# Varying a nanobody against HypA, mutation by mutation

The starting design was a 121-residue nanobody directed at HypA, a bacterial hydrogenase maturation factor. All structures and binding changes described here were computed, and none was measured.

Target sequence: MHEMAIASSLIEIIKEELNKHGATRLVMARVCHGKLTNIVPEALQFAFEVQTQETPLAAATLEMKEIPVTVACGGCGKEFVPENPDLFYMPCPHCGREFAHEVLTGKELYLDHLEAE

Starting nanobody: QVQLQESGGGLVQPGGSLRLSCAASGFTFSAYDMSWVRQAPGEGREWVSSIEWFGGATYYADSVKGRFTIARDNVKNTLYLLMDSLKSDDTAVYYCARGTPFAPRPEYDYWGQGTQVTVSS

Folding the sequences together gives this model.
């Protein structure tokens, strides 16, 4: 359900980019998705396949790349990768501050790369 | 084909407020990150604010945080910038810009014509 709507939007972006560059067939697209988006890669790949059937996009590979969570410590400003980013509690390994960090990565969703003919 | 048309600029006193609008057409507005960028007289273009297509996260330049609010209406295909507590340093042409689809970095593939905002006593 969630992945169906995401796939629909990505397909619109891809179609415009193909048209803009005079391409007609998609070979591959790489989607970068942050861990905090909770996107299920196989579900997004399936949604894309279903929605592109019998179109020039149908034969394309949809490559999924997960982006890990990184944060900037709210106390010392240093960046770190929390052990459990799904939890409220994220102790900084540099200064020990446990809460109120800034999320730097892990919430993104974008196309990283397209190959087309 | 892709068109971005800004409106809502004008002359305003310091401390005043304005709402800018950007009407979008010729593309699926809801699928693209959108930004406001400004250019003051004699200066280069300065990023002001962005809003993501996915999840609607908002970002602001330090110079406008707490005073400006970016918003989008995906039904009306319109981007907004609500500007409060305006200062003379906010005087600029304000551009609506569409983000490129390929990176988290701020790159823009289409721009509007701009709307003039002038803050003076």

Residues are numbered sequentially along each chain, without an antibody numbering scheme. The nanobody lay across helical and strand segments of HypA. In CDR1, A31 rested against target S9 and I13, while Y32 met target I13 and hydrogen-bonded to E16. In CDR2, W53 and F54 both leaned on target L109. In CDR3, R98 and D109 formed salt bridges with target E16 and K20, respectively, and P101, F102 and P104 added nonpolar contacts.

Each design was compared with its parent, the best design up to that point. All mutations were in the nanobody.

## F54I and F102G

F54 had covered target H2, I6, T37 and L109, and F102 had lain against target E17 and L114. Replacing both was predicted to cost affinity.

The variant could not be placed reliably on HypA. Losing two aromatic rings plausibly removed useful packing, although their separate effects were unknown. The parent was kept.

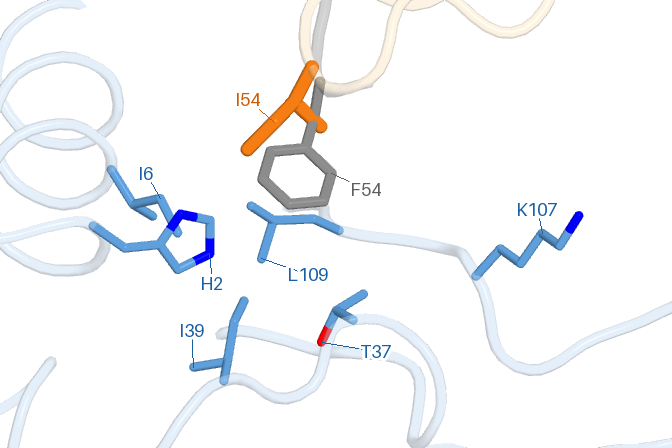
F54I overlaid on the parent's pose near target H2, I6, T37 and L109, with the old side chain gray, the new one orange and target residues blue. In every panel, a dashed line is a polar contact in that particular model; the text counts only contacts that most of the models share.

## F27I and A57S

F27 in CDR1 had only grazed target E16, and A57 in CDR2 had no lasting contact. This variant was predicted to bind more tightly than the parent.

Neither new side chain gained a contact, but the hydrogen bond to target E16 passed from nanobody Y32 to T28. CDR1 may have settled differently, though the contacts did not clearly explain the gain. Both mutations were carried forward.

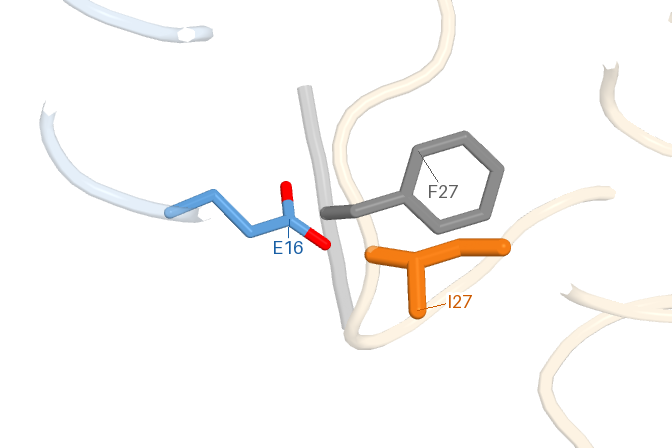
F27I beside target E16.

## T28L

T28 in CDR1 had hydrogen-bonded to target E16. The prediction classed its replacement as roughly neutral for affinity.

L28 packed against target E12 and bonded to E16 through its backbone. These contacts may have made up for the missing hydroxyl. Threonine stayed.

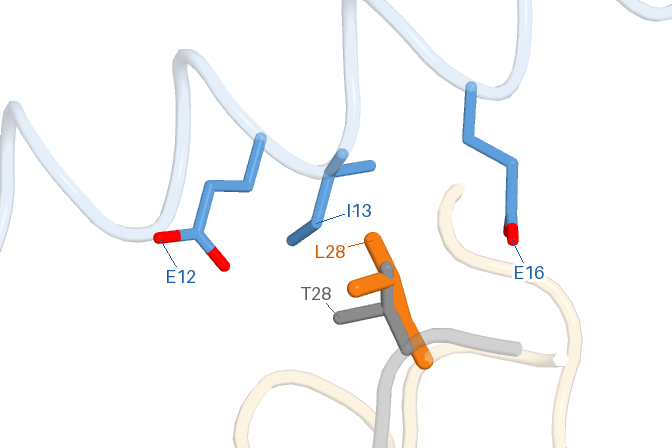
T28L with target E12, I13 and E16.

## G55D and A103S

Neither G55 in CDR2 nor A103 in CDR3 had touched HypA consistently. Together, the mutations produced tighter modelled binding.

D55 remained out of contact, and S103 only brushed target Y110. Nearby, nanobody W53 took over target I6 from F54, and P101 gave up target E17 while gaining a backbone-to-backbone hydrogen bond with target L111. Better seating against the strand may explain the gain, which neither mutation could claim alone. Both were kept.

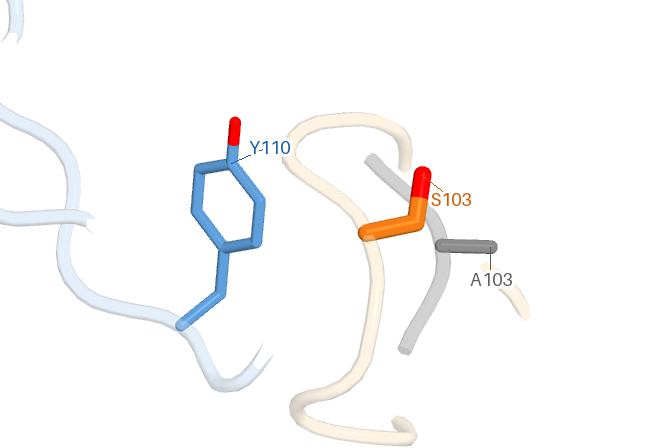
A103S beside target Y110.

## S30E and P104A

S30 in CDR1 had skimmed target E12, and P104 had rested on target Y110. The predicted affinity showed no real difference.

E30 made no persistent contact, while A104 still reached the tyrosine. Alanine apparently could stand in for proline, at least in this pairing. The parent remained unchanged.

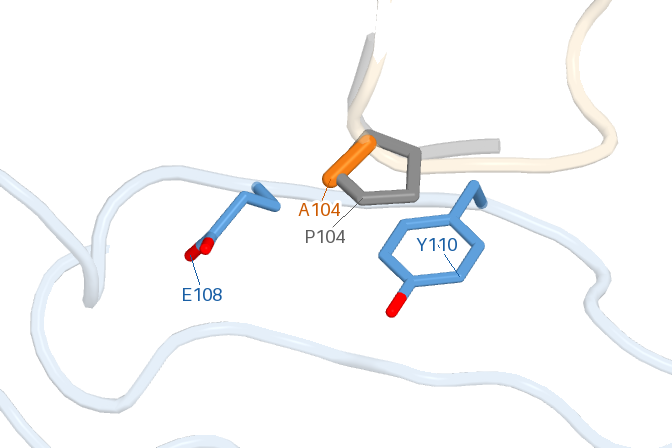
P104A with target E108 and Y110.

## I27F, G99R and T100I

I27 in CDR1 and G99 and T100 in CDR3 had all lacked stable target contacts. The variant was predicted to bind far less tightly than the parent.

No dependable pose emerged. Glycine allows backbone shapes that arginine disfavors, so CDR3 may have been distorted, but the three mutations were not separated here. The design was dropped.

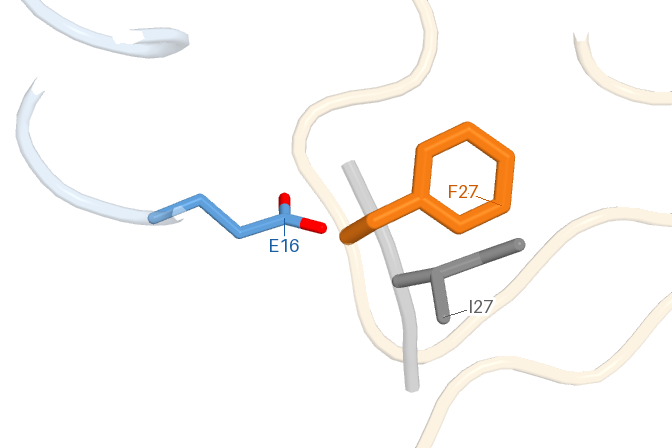
I27F overlaid on the parent's pose near target E16.

## A31D

The methyl group of A31 had sat against target S9 and I13. Aspartate was computed to reduce affinity.

D31 kept both contacts and added a hydrogen bond to S9, while nanobody P101 regained target E17. The likely cost was partly burying a negative charge beside nonpolar I13 on an acidic helix, which a new hydrogen bond need not repay. Alanine stayed.

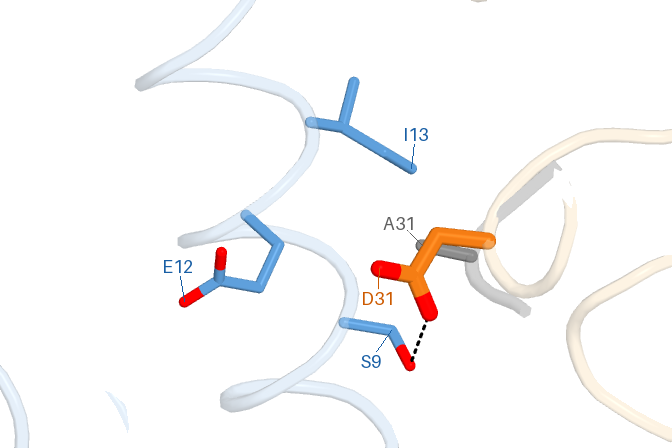
A31D with target S9, E12 and I13.

## E52R

E52 in CDR2 had made only glancing contact with target K107. Reversing its charge produced tighter predicted binding.

R52 hydrogen-bonded to the backbone of K107. Arginine near lysine might look unfavorable, but its long side chain can donate to a backbone carbonyl, as glutamate cannot. Removing an acid near target E108 may also have helped. R52 was carried forward.

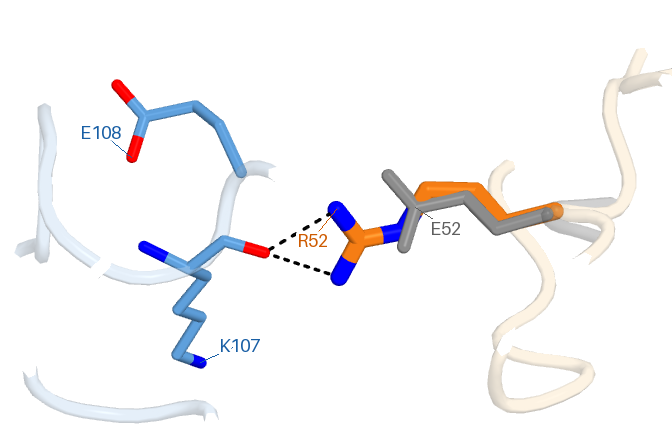
E52R with target K107 and E108.

## I27F, F29I and F54Y

I27 and F29 in CDR1 had no regular contact with HypA, while F54 had packed against target T37 and L109. The combination gave a predicted gain in affinity.

Y54 preserved that packing and added a hydrogen bond to the target K107 backbone. F27 lightly touched target E12 and E16, and I29 stayed out of contact. Nanobody T28 gained hydrogen bonds to target E12, and W53 gained one to the target L109 backbone. Meanwhile, A31 lost target I13, and nanobody D109 lost its salt bridge to K20. The new bonds probably outweighed these losses, and all three mutations entered the parent.

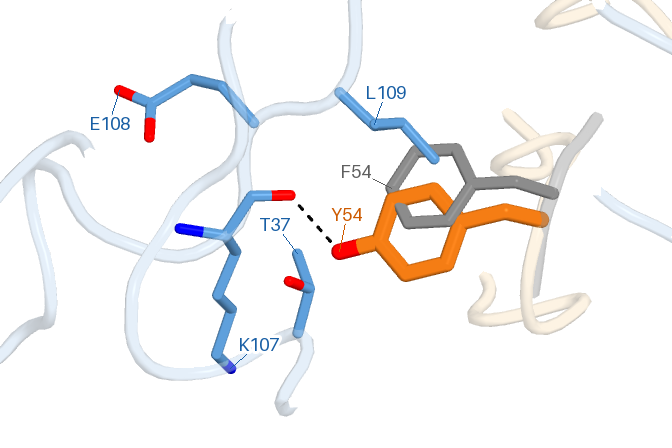
F54Y with target T37, K107, E108 and L109.

## Y54D

Y54 had joined packing on target T37 and L109 with its bond to the K107 backbone. The aspartate variant was expected to bind less tightly.

D54 touched target I6 and L109, but the K107 bond disappeared, as did the bond from nanobody W53 to L109. A short, charged side chain seemed poorly suited to this largely nonpolar patch. Tyrosine stayed.

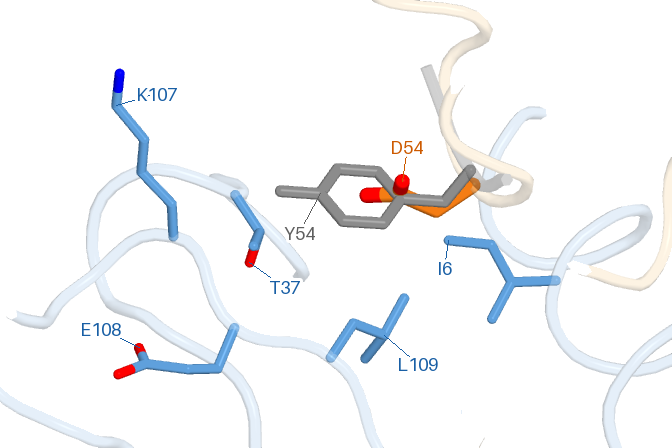
Y54D with target I6, T37, K107 and L109.

## Y32R and P104L

In this parent, Y32 had contacted target I13 and hydrogen-bonded to E16, while P104 had lain on target Y110. The pair was classed as affinity-reducing in the prediction.

R32 retained I13 and formed a salt bridge with E16, but L104 lost its target contact. Nanobody F102 also lost target I13, and D109 came near the like-charged target E16. Disturbed CDR3 packing may have outweighed the salt bridge. Neither mutation was kept.

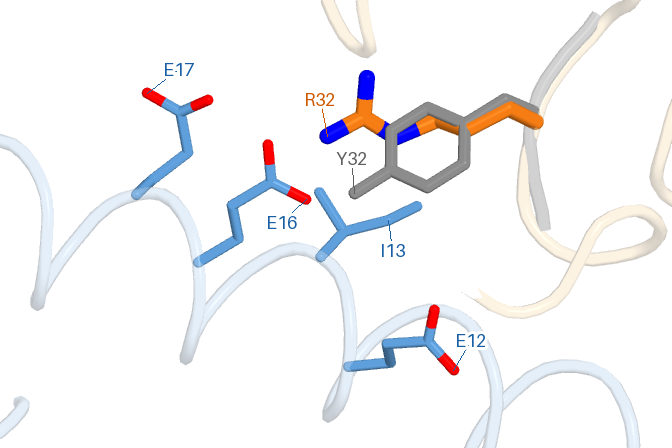
Y32R with target E12, I13, E16 and E17.

## W53T and P101M

W53 had spanned target I6, S9 and L109 and bonded to the L109 backbone. P101 had touched target I13 and made the backbone bond with L111. Mutating both produced far looser modelled binding.

T53 scarcely reached S9, and nanobody Y54 lost its K107 bond. M101 preserved the proline's contacts and added L109, while nanobody A31 gained a backbone bond to S9 and Y54 reached I6. Loss of the tryptophan ring was the likelier cause, though it was not tested alone. The parent was retained.

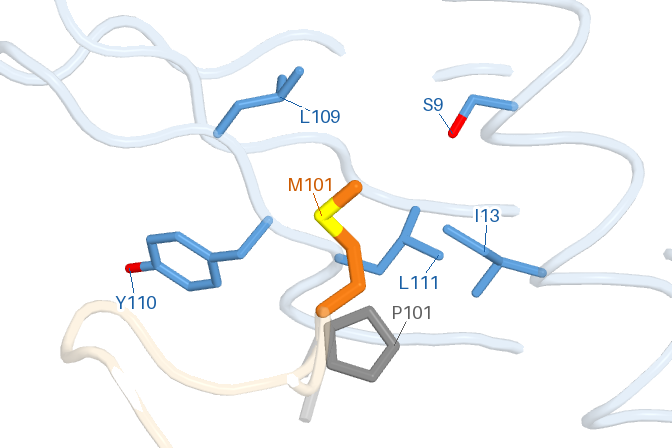
P101M with target I13, L109 and L111.

## F27R and Y110W

F27 had brushed target E12 and E16, and the nanobody's own Y110, in CDR3, had brushed target E16 and K20. The prediction was a large loss of affinity.

R27 packed against both glutamates and formed a salt bridge with E16, whereas W110 made no sustained contact. Nanobody T28 lost its backbone bond to E12, and W53 its bond to L109. The loops may have shifted, but the contacts hardly explained so large a loss. Both mutations were discarded.

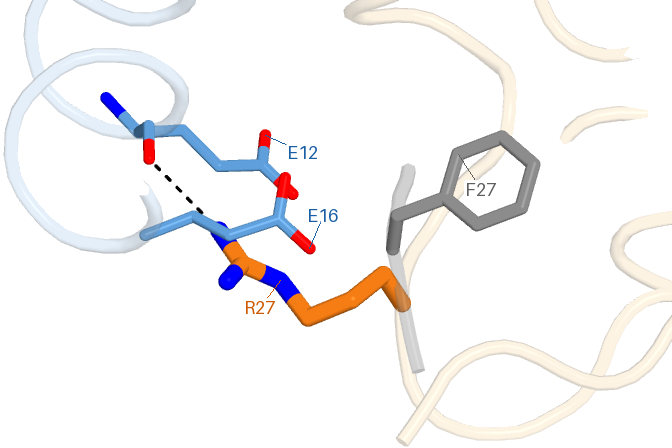
F27R with target E12 and E16.

## T28R

T28 had bonded to target E12 through both backbone and side chain. The arginine variant was predicted to bind less tightly than the parent.

R28 kept the backbone bond, packed against E12 and formed a salt bridge with it, yet nanobody W53 lost its bond to target L109. An exposed salt bridge often gains little over hydration, and fitting this one may have disturbed the pose. Threonine stayed.

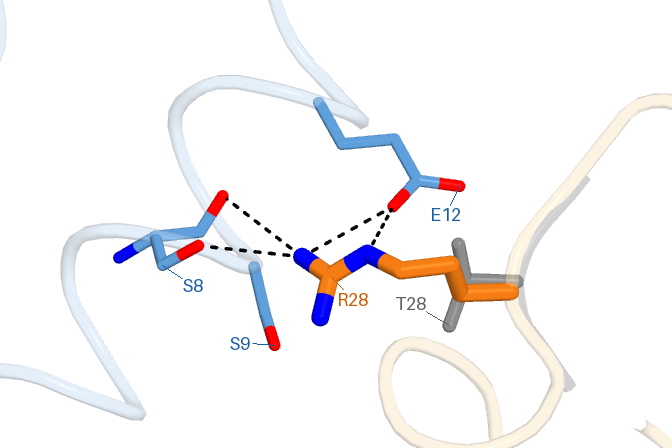
T28R with target S8, S9 and E12.

## Y54F

Y54 had rested on target T37 and L109 while bonding to the K107 backbone. Removing its hydroxyl was computed to reduce affinity.

F54 kept the packing and added target E108, but both the K107 bond and the W53 bond to L109 vanished. This single change suggested that the hydroxyl helped anchor CDR2. Tyrosine was retained.

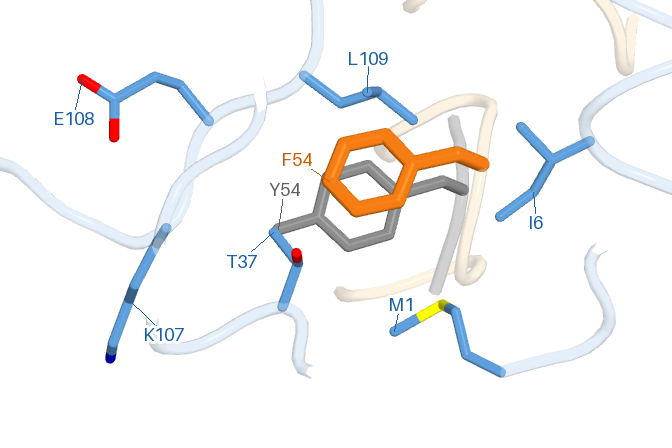
Y54F with target T37, K107, E108 and L109.

## S103I

S103 had only just reached target Y110. Isoleucine produced far looser predicted binding.

I103 packed against that tyrosine, but nanobody P104 lost it. F102 gained target L114, and nanobody D109 approached the similarly charged target E16. The branched side chain probably displaced its neighbor and rearranged CDR3. Serine stayed.

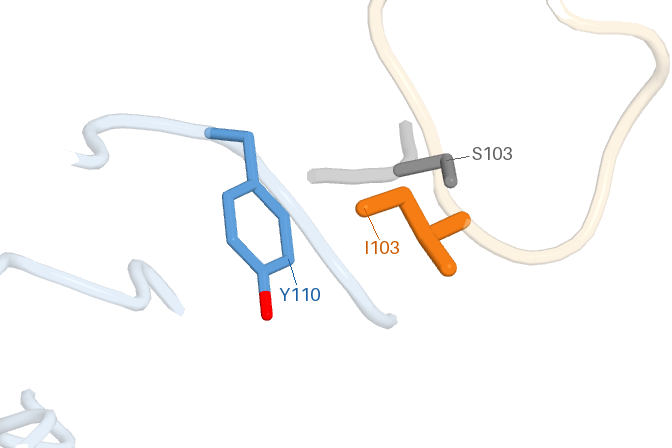
S103I beside target Y110.

## The final design

The best design came from the I27F, F29I and F54Y step and was predicted to bind far better than the start. It carried F29I, E52R, F54Y, G55D, A57S and A103S, with position 27 back to phenylalanine. In its confidently modelled interface, R52 packed against target K107, close to the like charge and without the earlier hydrogen bond, so that bond was an uncertain explanation for its benefit.

Final nanobody: QVQLQESGGGLVQPGGSLRLSCAASGFTISAYDMSWVRQAPGEGREWVSSIRWYDGSTYYADSVKGRFTIARDNVKNTLYLLMDSLKSDDTAVYYCARGTPFSPRPEYDYWGQGTQVTVSS

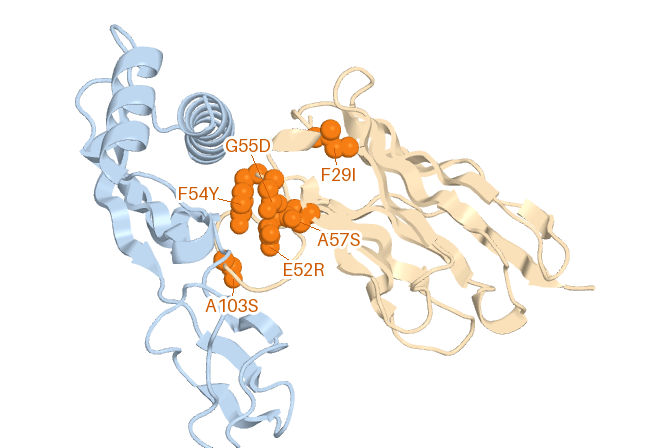
The final complex, with HypA pale blue, the nanobody pale orange and side chains that differ from the start as orange spheres.

## What HypA wants from a binder

The predictions favored nonpolar packing combined with hydrogen bonds to the target backbone at K107, L109 and L111. Nanobody Y54, W53 and P101 supplied these, with a hydroxyl-bearing ring preferred at 54 and, probably, a large aromatic at 53. Arginine was favored over glutamate at 52.

Along the target helix, the favored arrangement had a small, uncharged residue at nanobody position 31, T28 bonding to target E12, Y32 and R98 engaging target E16, and Y32, P101 and F102 covering target I13. Compact residues at 103 and 104 suited target Y110.

The predictions disfavored aspartate at 31 or 54, isoleucine at 103, and combinations that stripped interface aromatics or enlarged 99 and 100. Designs with arginine at 27, 28 or 32 all gained a salt bridge yet lost predicted affinity, so a new contact is best judged alongside what its neighbors give up.